The target, a fungal specific transcription factor from Fusarium: MAILNYVADPALPGDIKEGIDQLYDYADKKDKCTEWASYFSKDARLIKGDYQPTGVPALVDYMEGSWKNTESRVHDVRSVSVVENSPLTLKIEGVTTYQRTGNREQKGTWTAQQRYTEEDGKAKIDEYKIEFNMLY

The starting design, a minibinder of 70 residues: MPFFTREAFERIRRRGDKRESYAEALELLRRAGLSPATLEAIERRAEKNDDFDYVMDFLEELYDDIASAV

In silico complex, binder last:
């Protein structure tokens, strides 16, 4: 269950903020990978180093695979900023605490960039770039 | 992300040159999405530790952690 106590950028549309909050809450739920992926457009691309899962089925697989060594996790969203309006592009920073298998707790900080498009009258993420720092 | 990392890390361990082994492991970490700043810090820590098996075990665990990070 995500921690969502951040102060939103005043320029952030309210429906986008609601979507972000739900996106990170779903990211913490092993059985909600399809729902997590539903915030992405049909041909959306996620970028994590050299790995670029593209399209909703690949994003579901990406999220499902993320649970292999993890029993639980909590995304703590620390900031959301609007960095571009056309297309709407956000910078999101946070900390995630992972309970790995073998009773090992790990934390990582991350920075995500989310670019938006309109699909069927609804704002959807069409590019999601994420980069990680792991704390020991 | 591929999860056949044990086989890759076994090959890396067998290079016969720890500098080559560390460079290959760090490249896998970069490809998995670890930030450049974190990679630089890890490289410095690895260079200071003379226990090759410990360092390689650490790098392999970190790879599994970053590969599953979201």
């Amino acid at each position: 269950m995500a921690i969502l106590n951040y102060v939103a950028d005043p320029a952030l549309p309210g429906d986008i903020k609601e979507g972000i909050d739900q996106l990170y809450d779903y990211a913490d739920k092993k059985d909600k990978c399809t729902e997590w992926a539903s915030y992405f457009s049909k041909d959306a691309r996620l970028i994590k180093g050299d790995y670029q899962p593209t399209g909703v089925p690949a994003l579901v697989d990406y999220m499902e695979g993320s649970w292999k060594n993890t029993e639980s996790r909590v995304h703590d969203v620390r900031s959301v900023s609007v960095v571009e309006n056309s297309p709407l592009t956000l910078k999101i920073e946070g900390v995630t605490t992972y309970q790995r298998t073998g009773n090992r707790e790990q934390k990582g900080t991350w920075t995500a960039q989310q670019r938006y498009t309109e699909e069927d009258g609804k704002a959807k993420i069409d590019e999601y770039k994420i980069e990680f720092n792991m704390l020991y | 992300m591929p999860f056949f990392t044990r086989e890759a890390f076994e090959r890396i361990r067998r290079r016969g040159d720890k500098r080559e082994s560390y460079a290959e492991a760090l490249e896998l970490l970069r490809r998995a999405g670890l930030s450049p700043a974190t990679l630089e810090a890890i490289e410095r820590r690895a260079e200071k530790n003379d226990d090759f098996d410990y360092v390689m075990d650490f790098l392999e665990e970190l790879y599994d952690d970053i590969a599953s990070a979201v």

The site combines hydrophobic target residues, including Y62, I130, F132 and M134, with the basic K48, K68, R100 and R104 and the acidic D50. The binder meets it mainly through helix 4 and the tail that follows, with further contacts from its N-terminus and residues 30 to 38. All structures and binding effects described here come from computation rather than measurement. Each mutant is made from the running best, initially the starting design, and compared with it.

What does D65->E + A67->M do in helix 4 of the binder?

It is predicted to be deleterious. Binder D65 forms salt bridges with target R100 and R104 and a hydrogen bond with target N69. Glutamate, one carbon longer, keeps the R104 bridge and bonds to target Q106, but loses the R100 bridge and the N69 bond. Binder M67 only repeats alanine's backbone bond to target K48.

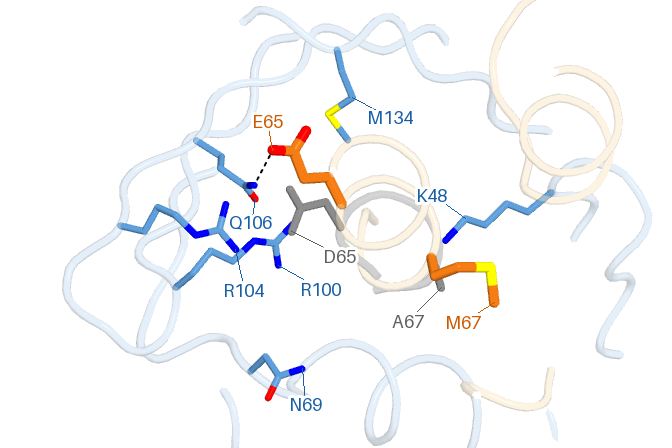
D65->E + A67->M near target K48, R100 and R104, with old side chains gray, new ones orange and target residues blue. These views use one predicted model apiece and draw its polar contacts as dashes; the text counts only contacts that most of the models share.

How does L62->H + D65->E, in the same helix, fare?

It ranks far worse. The mutant cannot be placed reliably on the target, so its contacts are unknown. Binder L62 rests against target M134, and a polar histidine may suit that greasy neighbour poorly, adding to any cost of the glutamate.

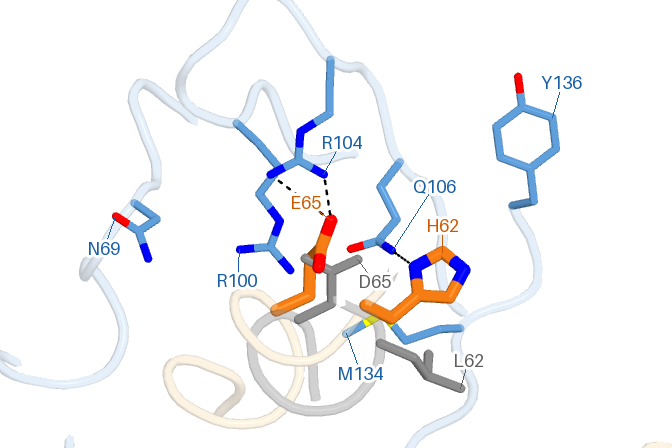
L62->H + D65->E with target R100, R104 and M134.

What about D65->E + A69->V, which extends the changes into the tail?

The predicted loss is large, and no dependable bound arrangement emerges. In the running best, binder A69 touches target F132 while D65 pairs with the target arginines. Both side chains grow, and this mutant cannot separate their effects.

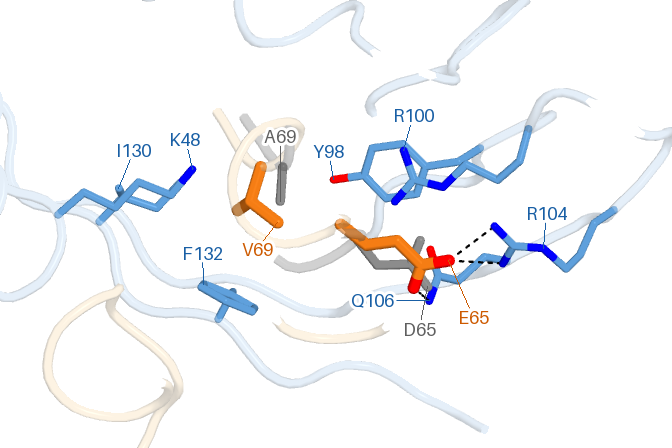
D65->E + A69->V with target R100, R104, I130 and F132.

How does Y22->K + D65->E compare?

It ranks worse. Binder position 22, in helix 2, has no lasting contact with the target as either residue. E65 again gives up the salt bridge to target R100 and the bond to target N69. The repeated pattern suggests that the acid's length matters, although an effect of K22 on the binder's fold remains possible.

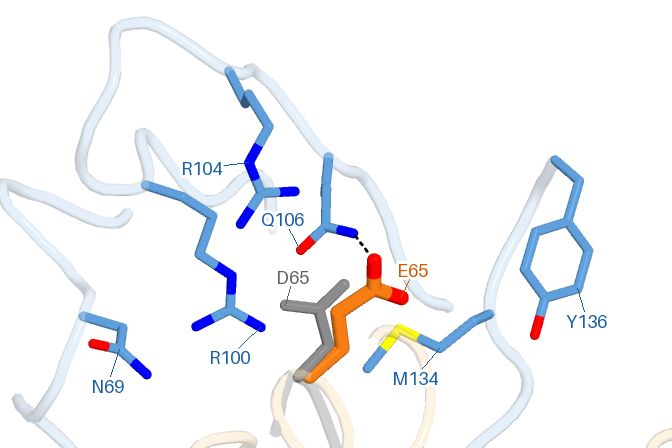
D65->E with target N69, R100, R104 and Q106.

What happens with S35->P + A69->V, both in binder loops?

This is a predicted gain, and the mutant becomes the running best. Binder V69 reaches target I130 as well as F132 and adds a backbone bond to target Y62, while binder D64 gains a salt bridge to target K68. Proline lacks an amide hydrogen, and P35 simply leans on target N133, without serine's bonds to target F132 and N133. Better hydrophobic filling by valine is a plausible reason, but neither substitution is tested alone.

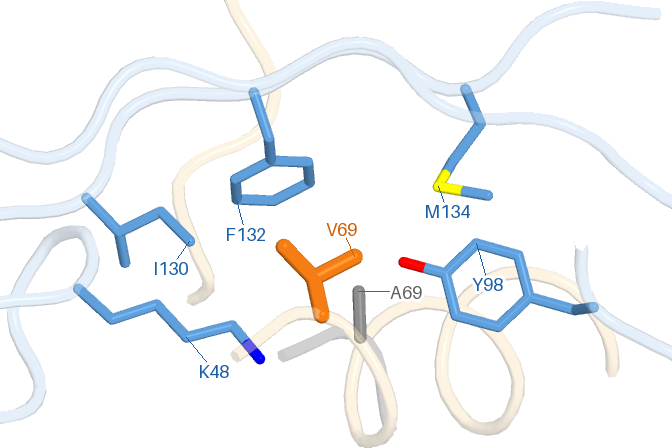
A69->V with target K48, I130 and F132.

With P35 and V69 carried forward, what does L34->H + P35->H do?

It gives a poorer predicted binder. Where L34 only grazes the target, H34 lies against target F132, N133 and M134, and H35 restores the loop's backbone bond to F132. Elsewhere, binder R30 loses its salt bridge to target D50 and binder D65 its bond to target N69. The local gains may come at the expense of the wider fit.

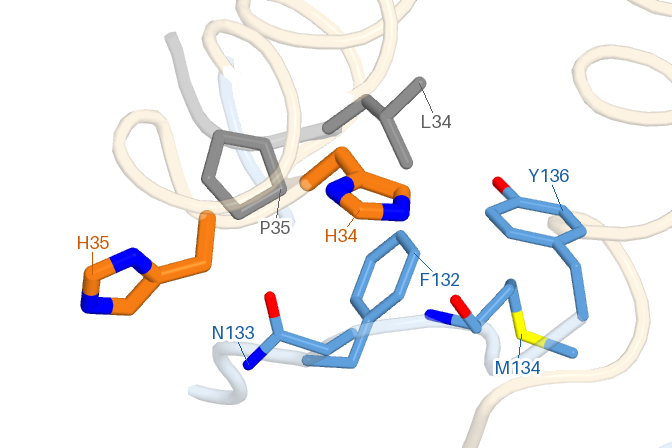
L34->H + P35->H with target F132, N133 and M134.

What if both ends of the binder change, as M1->F + V70->A?

The mutant underperforms in silico. Binder M1 contacts target Y51, whereas F1 moves to target D61 and Y62. At the other end, V70 touches target Y62 and M63, and the smaller alanine keeps only M63, along with the backbone bond to target Y128. Either the displaced N-terminus or the thinner hydrophobic contact could be responsible.

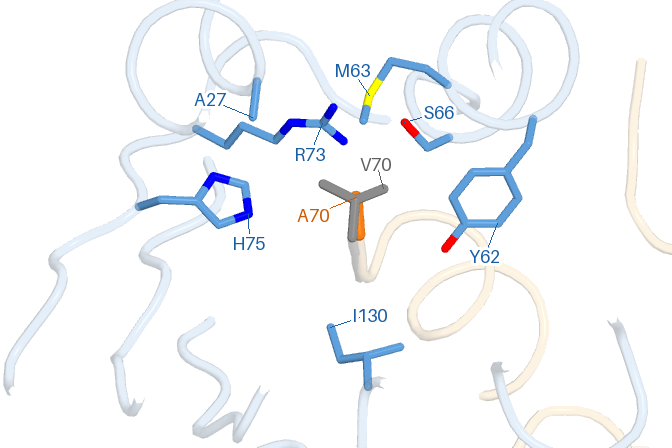
V70->A with target Y62 and M63.

How does D65->E + V69->Y turn out?

It is predicted to be strongly deleterious, with no trustworthy placement on the target. Binder V69 fits against target I130 and F132, where a tyrosine ring may be too bulky. The glutamate could also contribute, so size at position 69 is only a candidate explanation.

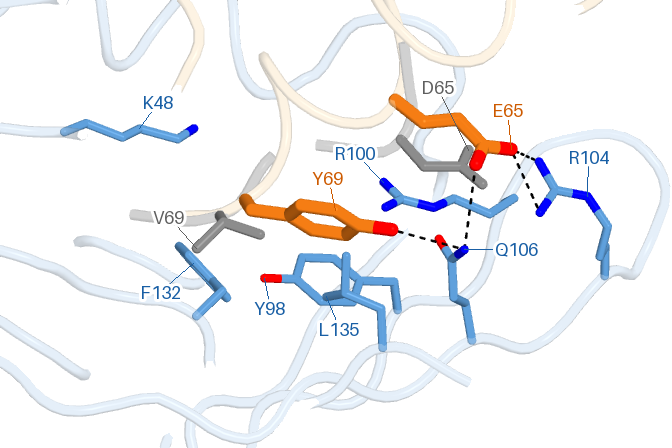
D65->E + V69->Y with target K48, R100, R104 and F132.

What comes of L34->M + D65->S?

A large predicted loss follows. Short and uncharged, binder S65 merely brushes target R100, Q106 and L135, and both of aspartate's salt bridges disappear. In the loop, M34 stays as marginal to the interface as leucine. The missing charge beside the target arginines is the likelier cause.

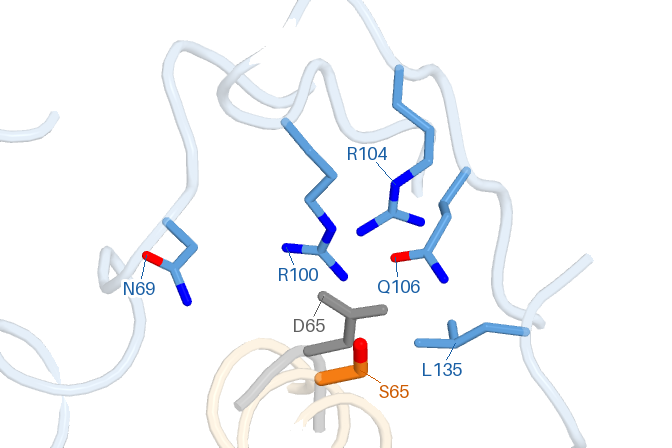
D65->S with target R100, R104 and Q106.

Where does A32->Q + I66->L, in helices 2 and 4, rank?

It ranks far worse. Binder Q32 skims the same target residues as alanine, and L66 keeps isoleucine's contact with target F132 and backbone bond to target K48. Binder P35 and T38 both let go of target N133, but the contacts at the substituted positions do not explain so large a drop.

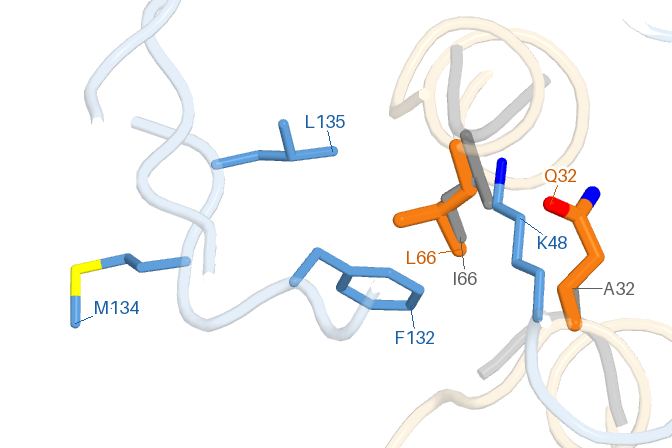
A32->Q + I66->L with target K48, F132 and M134.

What does removing two acids from helix 4, D64->Q + D65->F, do?

It is predicted to be deleterious. Binder Q64 trades a salt bridge with target K68 for contact with target R100. F65 spreads across target Y98, Q106, G108, M134 and L135, but cannot form salt bridges with the arginines. The new packing apparently falls short of replacing the charge pairs.

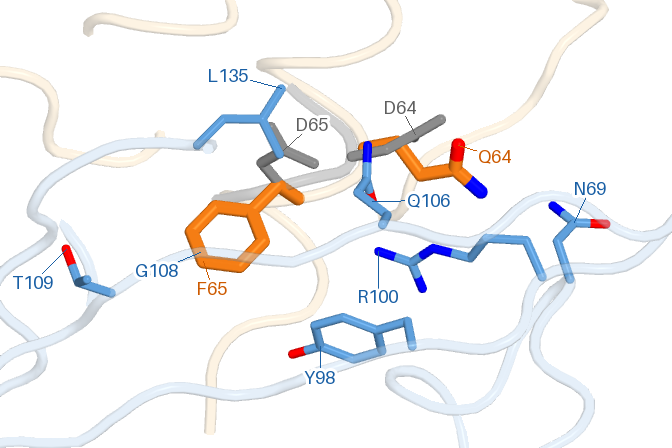
D64->Q + D65->F with target Y98, R100 and Q106, the old binder overlaid on the new pose.

And A32->Y + D65->E?

This is a much poorer predicted binder. Y32 reaches from helix 2 to target Y51, which alanine does not. E65 keeps the salt bridge to target R104 but loses the one to target R100, and binder E61 no longer rests against R104. The altered charge network probably contributes, though the tyrosine may carry its own cost.

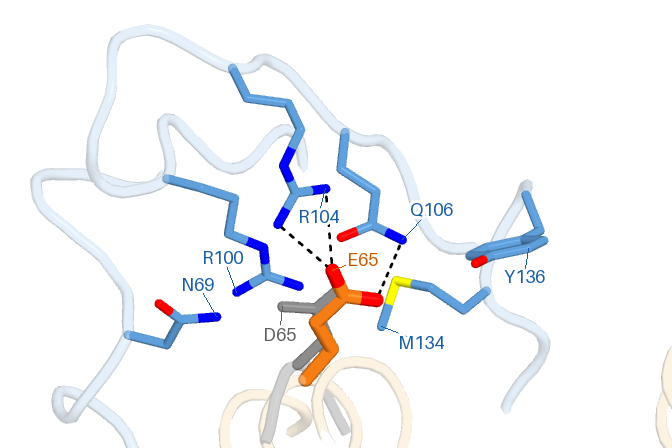
D65->E with target R100, R104 and Q106.

What is the effect of R31->Q + D65->E?

The mutant underperforms by a wide margin in silico. In helix 2, binder R31 holds target D50 through both a backbone bond and a salt bridge, and neutral glutamine keeps only backbone bonding. E65 bonds to target Q106 and Y136 but lacks the bridge to target R100. Losing a charge pair in two separate places may account for the result.

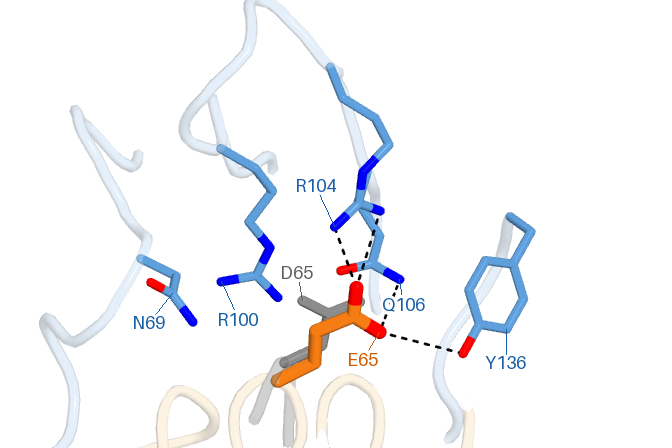
D65->E with target R100, R104, Q106 and Y136.

How do two aromatic residues in helix 4, L62->F + I66->Y, fare?

Together they rank far worse. Binder position 62 shifts from target Y136 to L135, and Y66 presses on target K48 as well as F132. Hydrogen bonds from binder T38, D65 and S68 to target N133, N69 and R73, respectively, are lost. The added bulk may nudge the helix out of place.

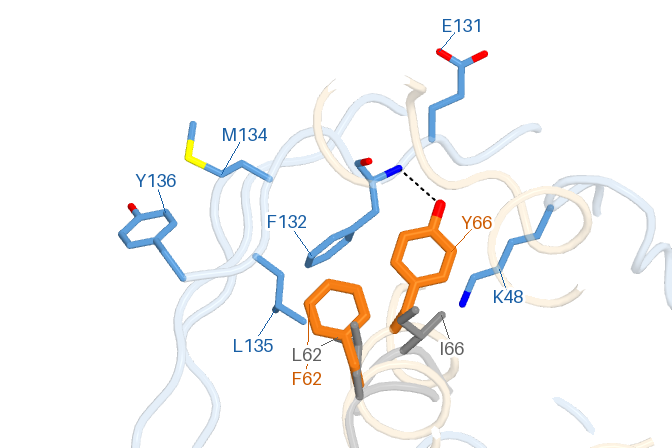
L62->F + I66->Y with target K48, F132, L135 and Y136.

What follows from R31->N + V70->D?

The predicted loss is large, and the complex is too uncertain for contacts to be read. Asparagine cannot reproduce binder R31's salt bridge to target D50. Aspartate puts a charge where binder V70 lies against the hydrophobic target Y62 and M63. Either could be costly.

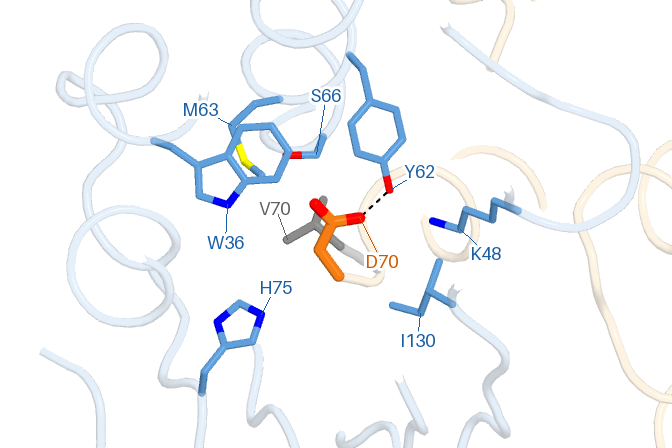
V70->D with target Y62, M63 and H75.

What about S68->R + V69->L, where helix 4 meets the tail?

It is predicted to be about neutral, and the running best stays. The binder shifts: R68 leaves serine's contacts with target R73, Y98 and R100 and bonds to the backbone of target G65, close to the like charge of target K68. L69 keeps target F132 but exchanges I130 for Y98 and R100. Gains and losses seem to cancel.

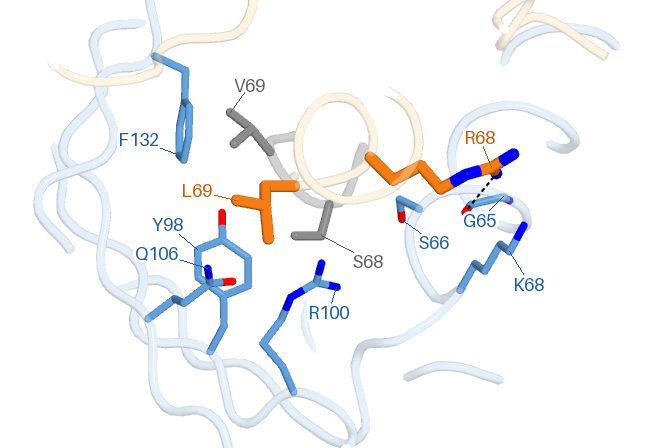
S68->R + V69->L with target G65, K68, Y98 and F132.

How does D65->E + V69->Q compare?

It is a far poorer predicted binder, without a reliable position on the target. Glutamine brings a polar amide to the spot where binder V69 meets target I130 and F132. That mismatch may compound the effect of lengthening D65.

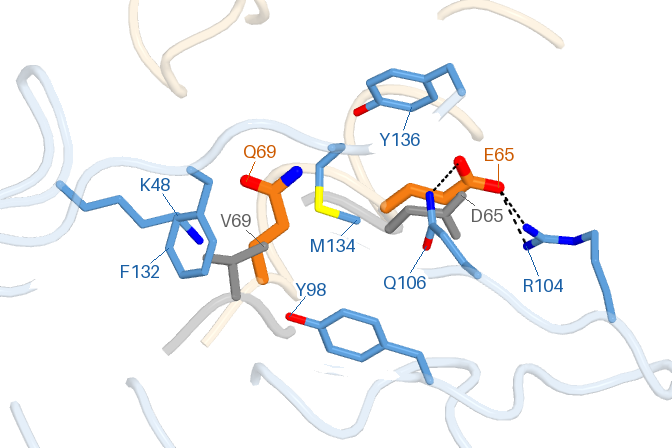
D65->E + V69->Q with target K48, R104 and F132.

What does P2->V + L62->F do?

It is predicted to be beneficial and becomes the running best. Binder F62 covers both target M134 and Y136, where leucine reaches only Y136. Position 2 has no stable target contact before or after, though nearby binder T5 gains a bond to target K68. The broader ring plausibly helps, but V2 may contribute indirectly. Since F62 also appears in a large loss alongside Y66, its value seems to depend on its neighbours.

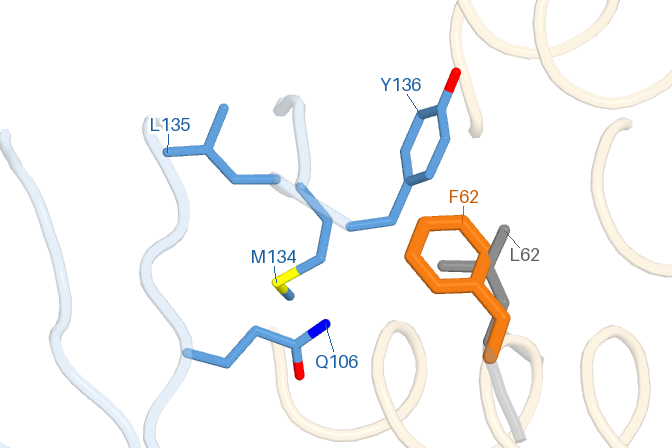
L62->F with target M134, L135 and Y136.

The best design overall carries P2->V + S35->P + L62->F + A69->V and ranks far better than the start, with a confidently predicted interface: MVFFTREAFERIRRRGDKRESYAEALELLRRAGLPPATLEAIERRAEKNDDFDYVMDFLEEFYDDIASVV

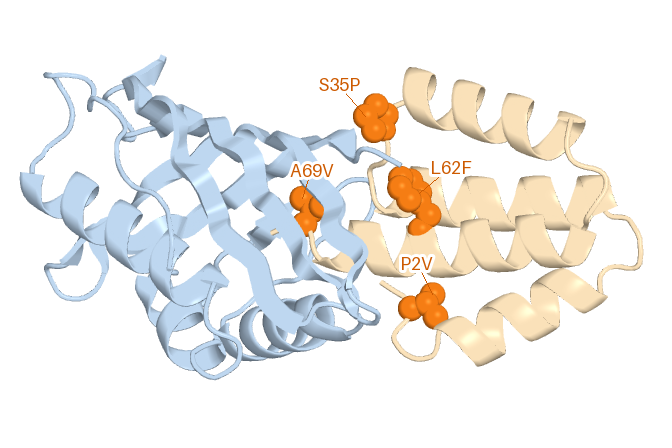
The whole final complex, with the target pale blue, the binder pale orange and side chains that differ from the start as orange spheres.

So what does this target want from a binder?

The predictions favor an interface carried by helix 4 and its tail, with acids facing the target's basic residues. Binder D65 bridges target R100 and R104, flanked by binder E61 on target R104 and binder D64 on target K68. Every mutant with glutamate, serine or phenylalanine at position 65 ranks worse, although each also carries a second substitution.

They also favor hydrophobic side chains of fitting size: binder F62 on target M134 and Y136, I66 on target F132 and M134, V69 on target I130 and F132, and V70 on target Y62 and M63. Leucine at 69 is tolerated alongside R68. Away from this helix, the favored design keeps binder R30 and R31 beside target D50, and binder P35 and T38 against target N133.

As far as paired substitutions can show, the things to avoid are replacing binder D65 or I66, removing the charge of R31, placing polar side chains at 62, 69 or 70, and shrinking V70. Extra contacts at one position bring no predicted gain in several mutants that lose salt bridges or hydrogen bonds elsewhere.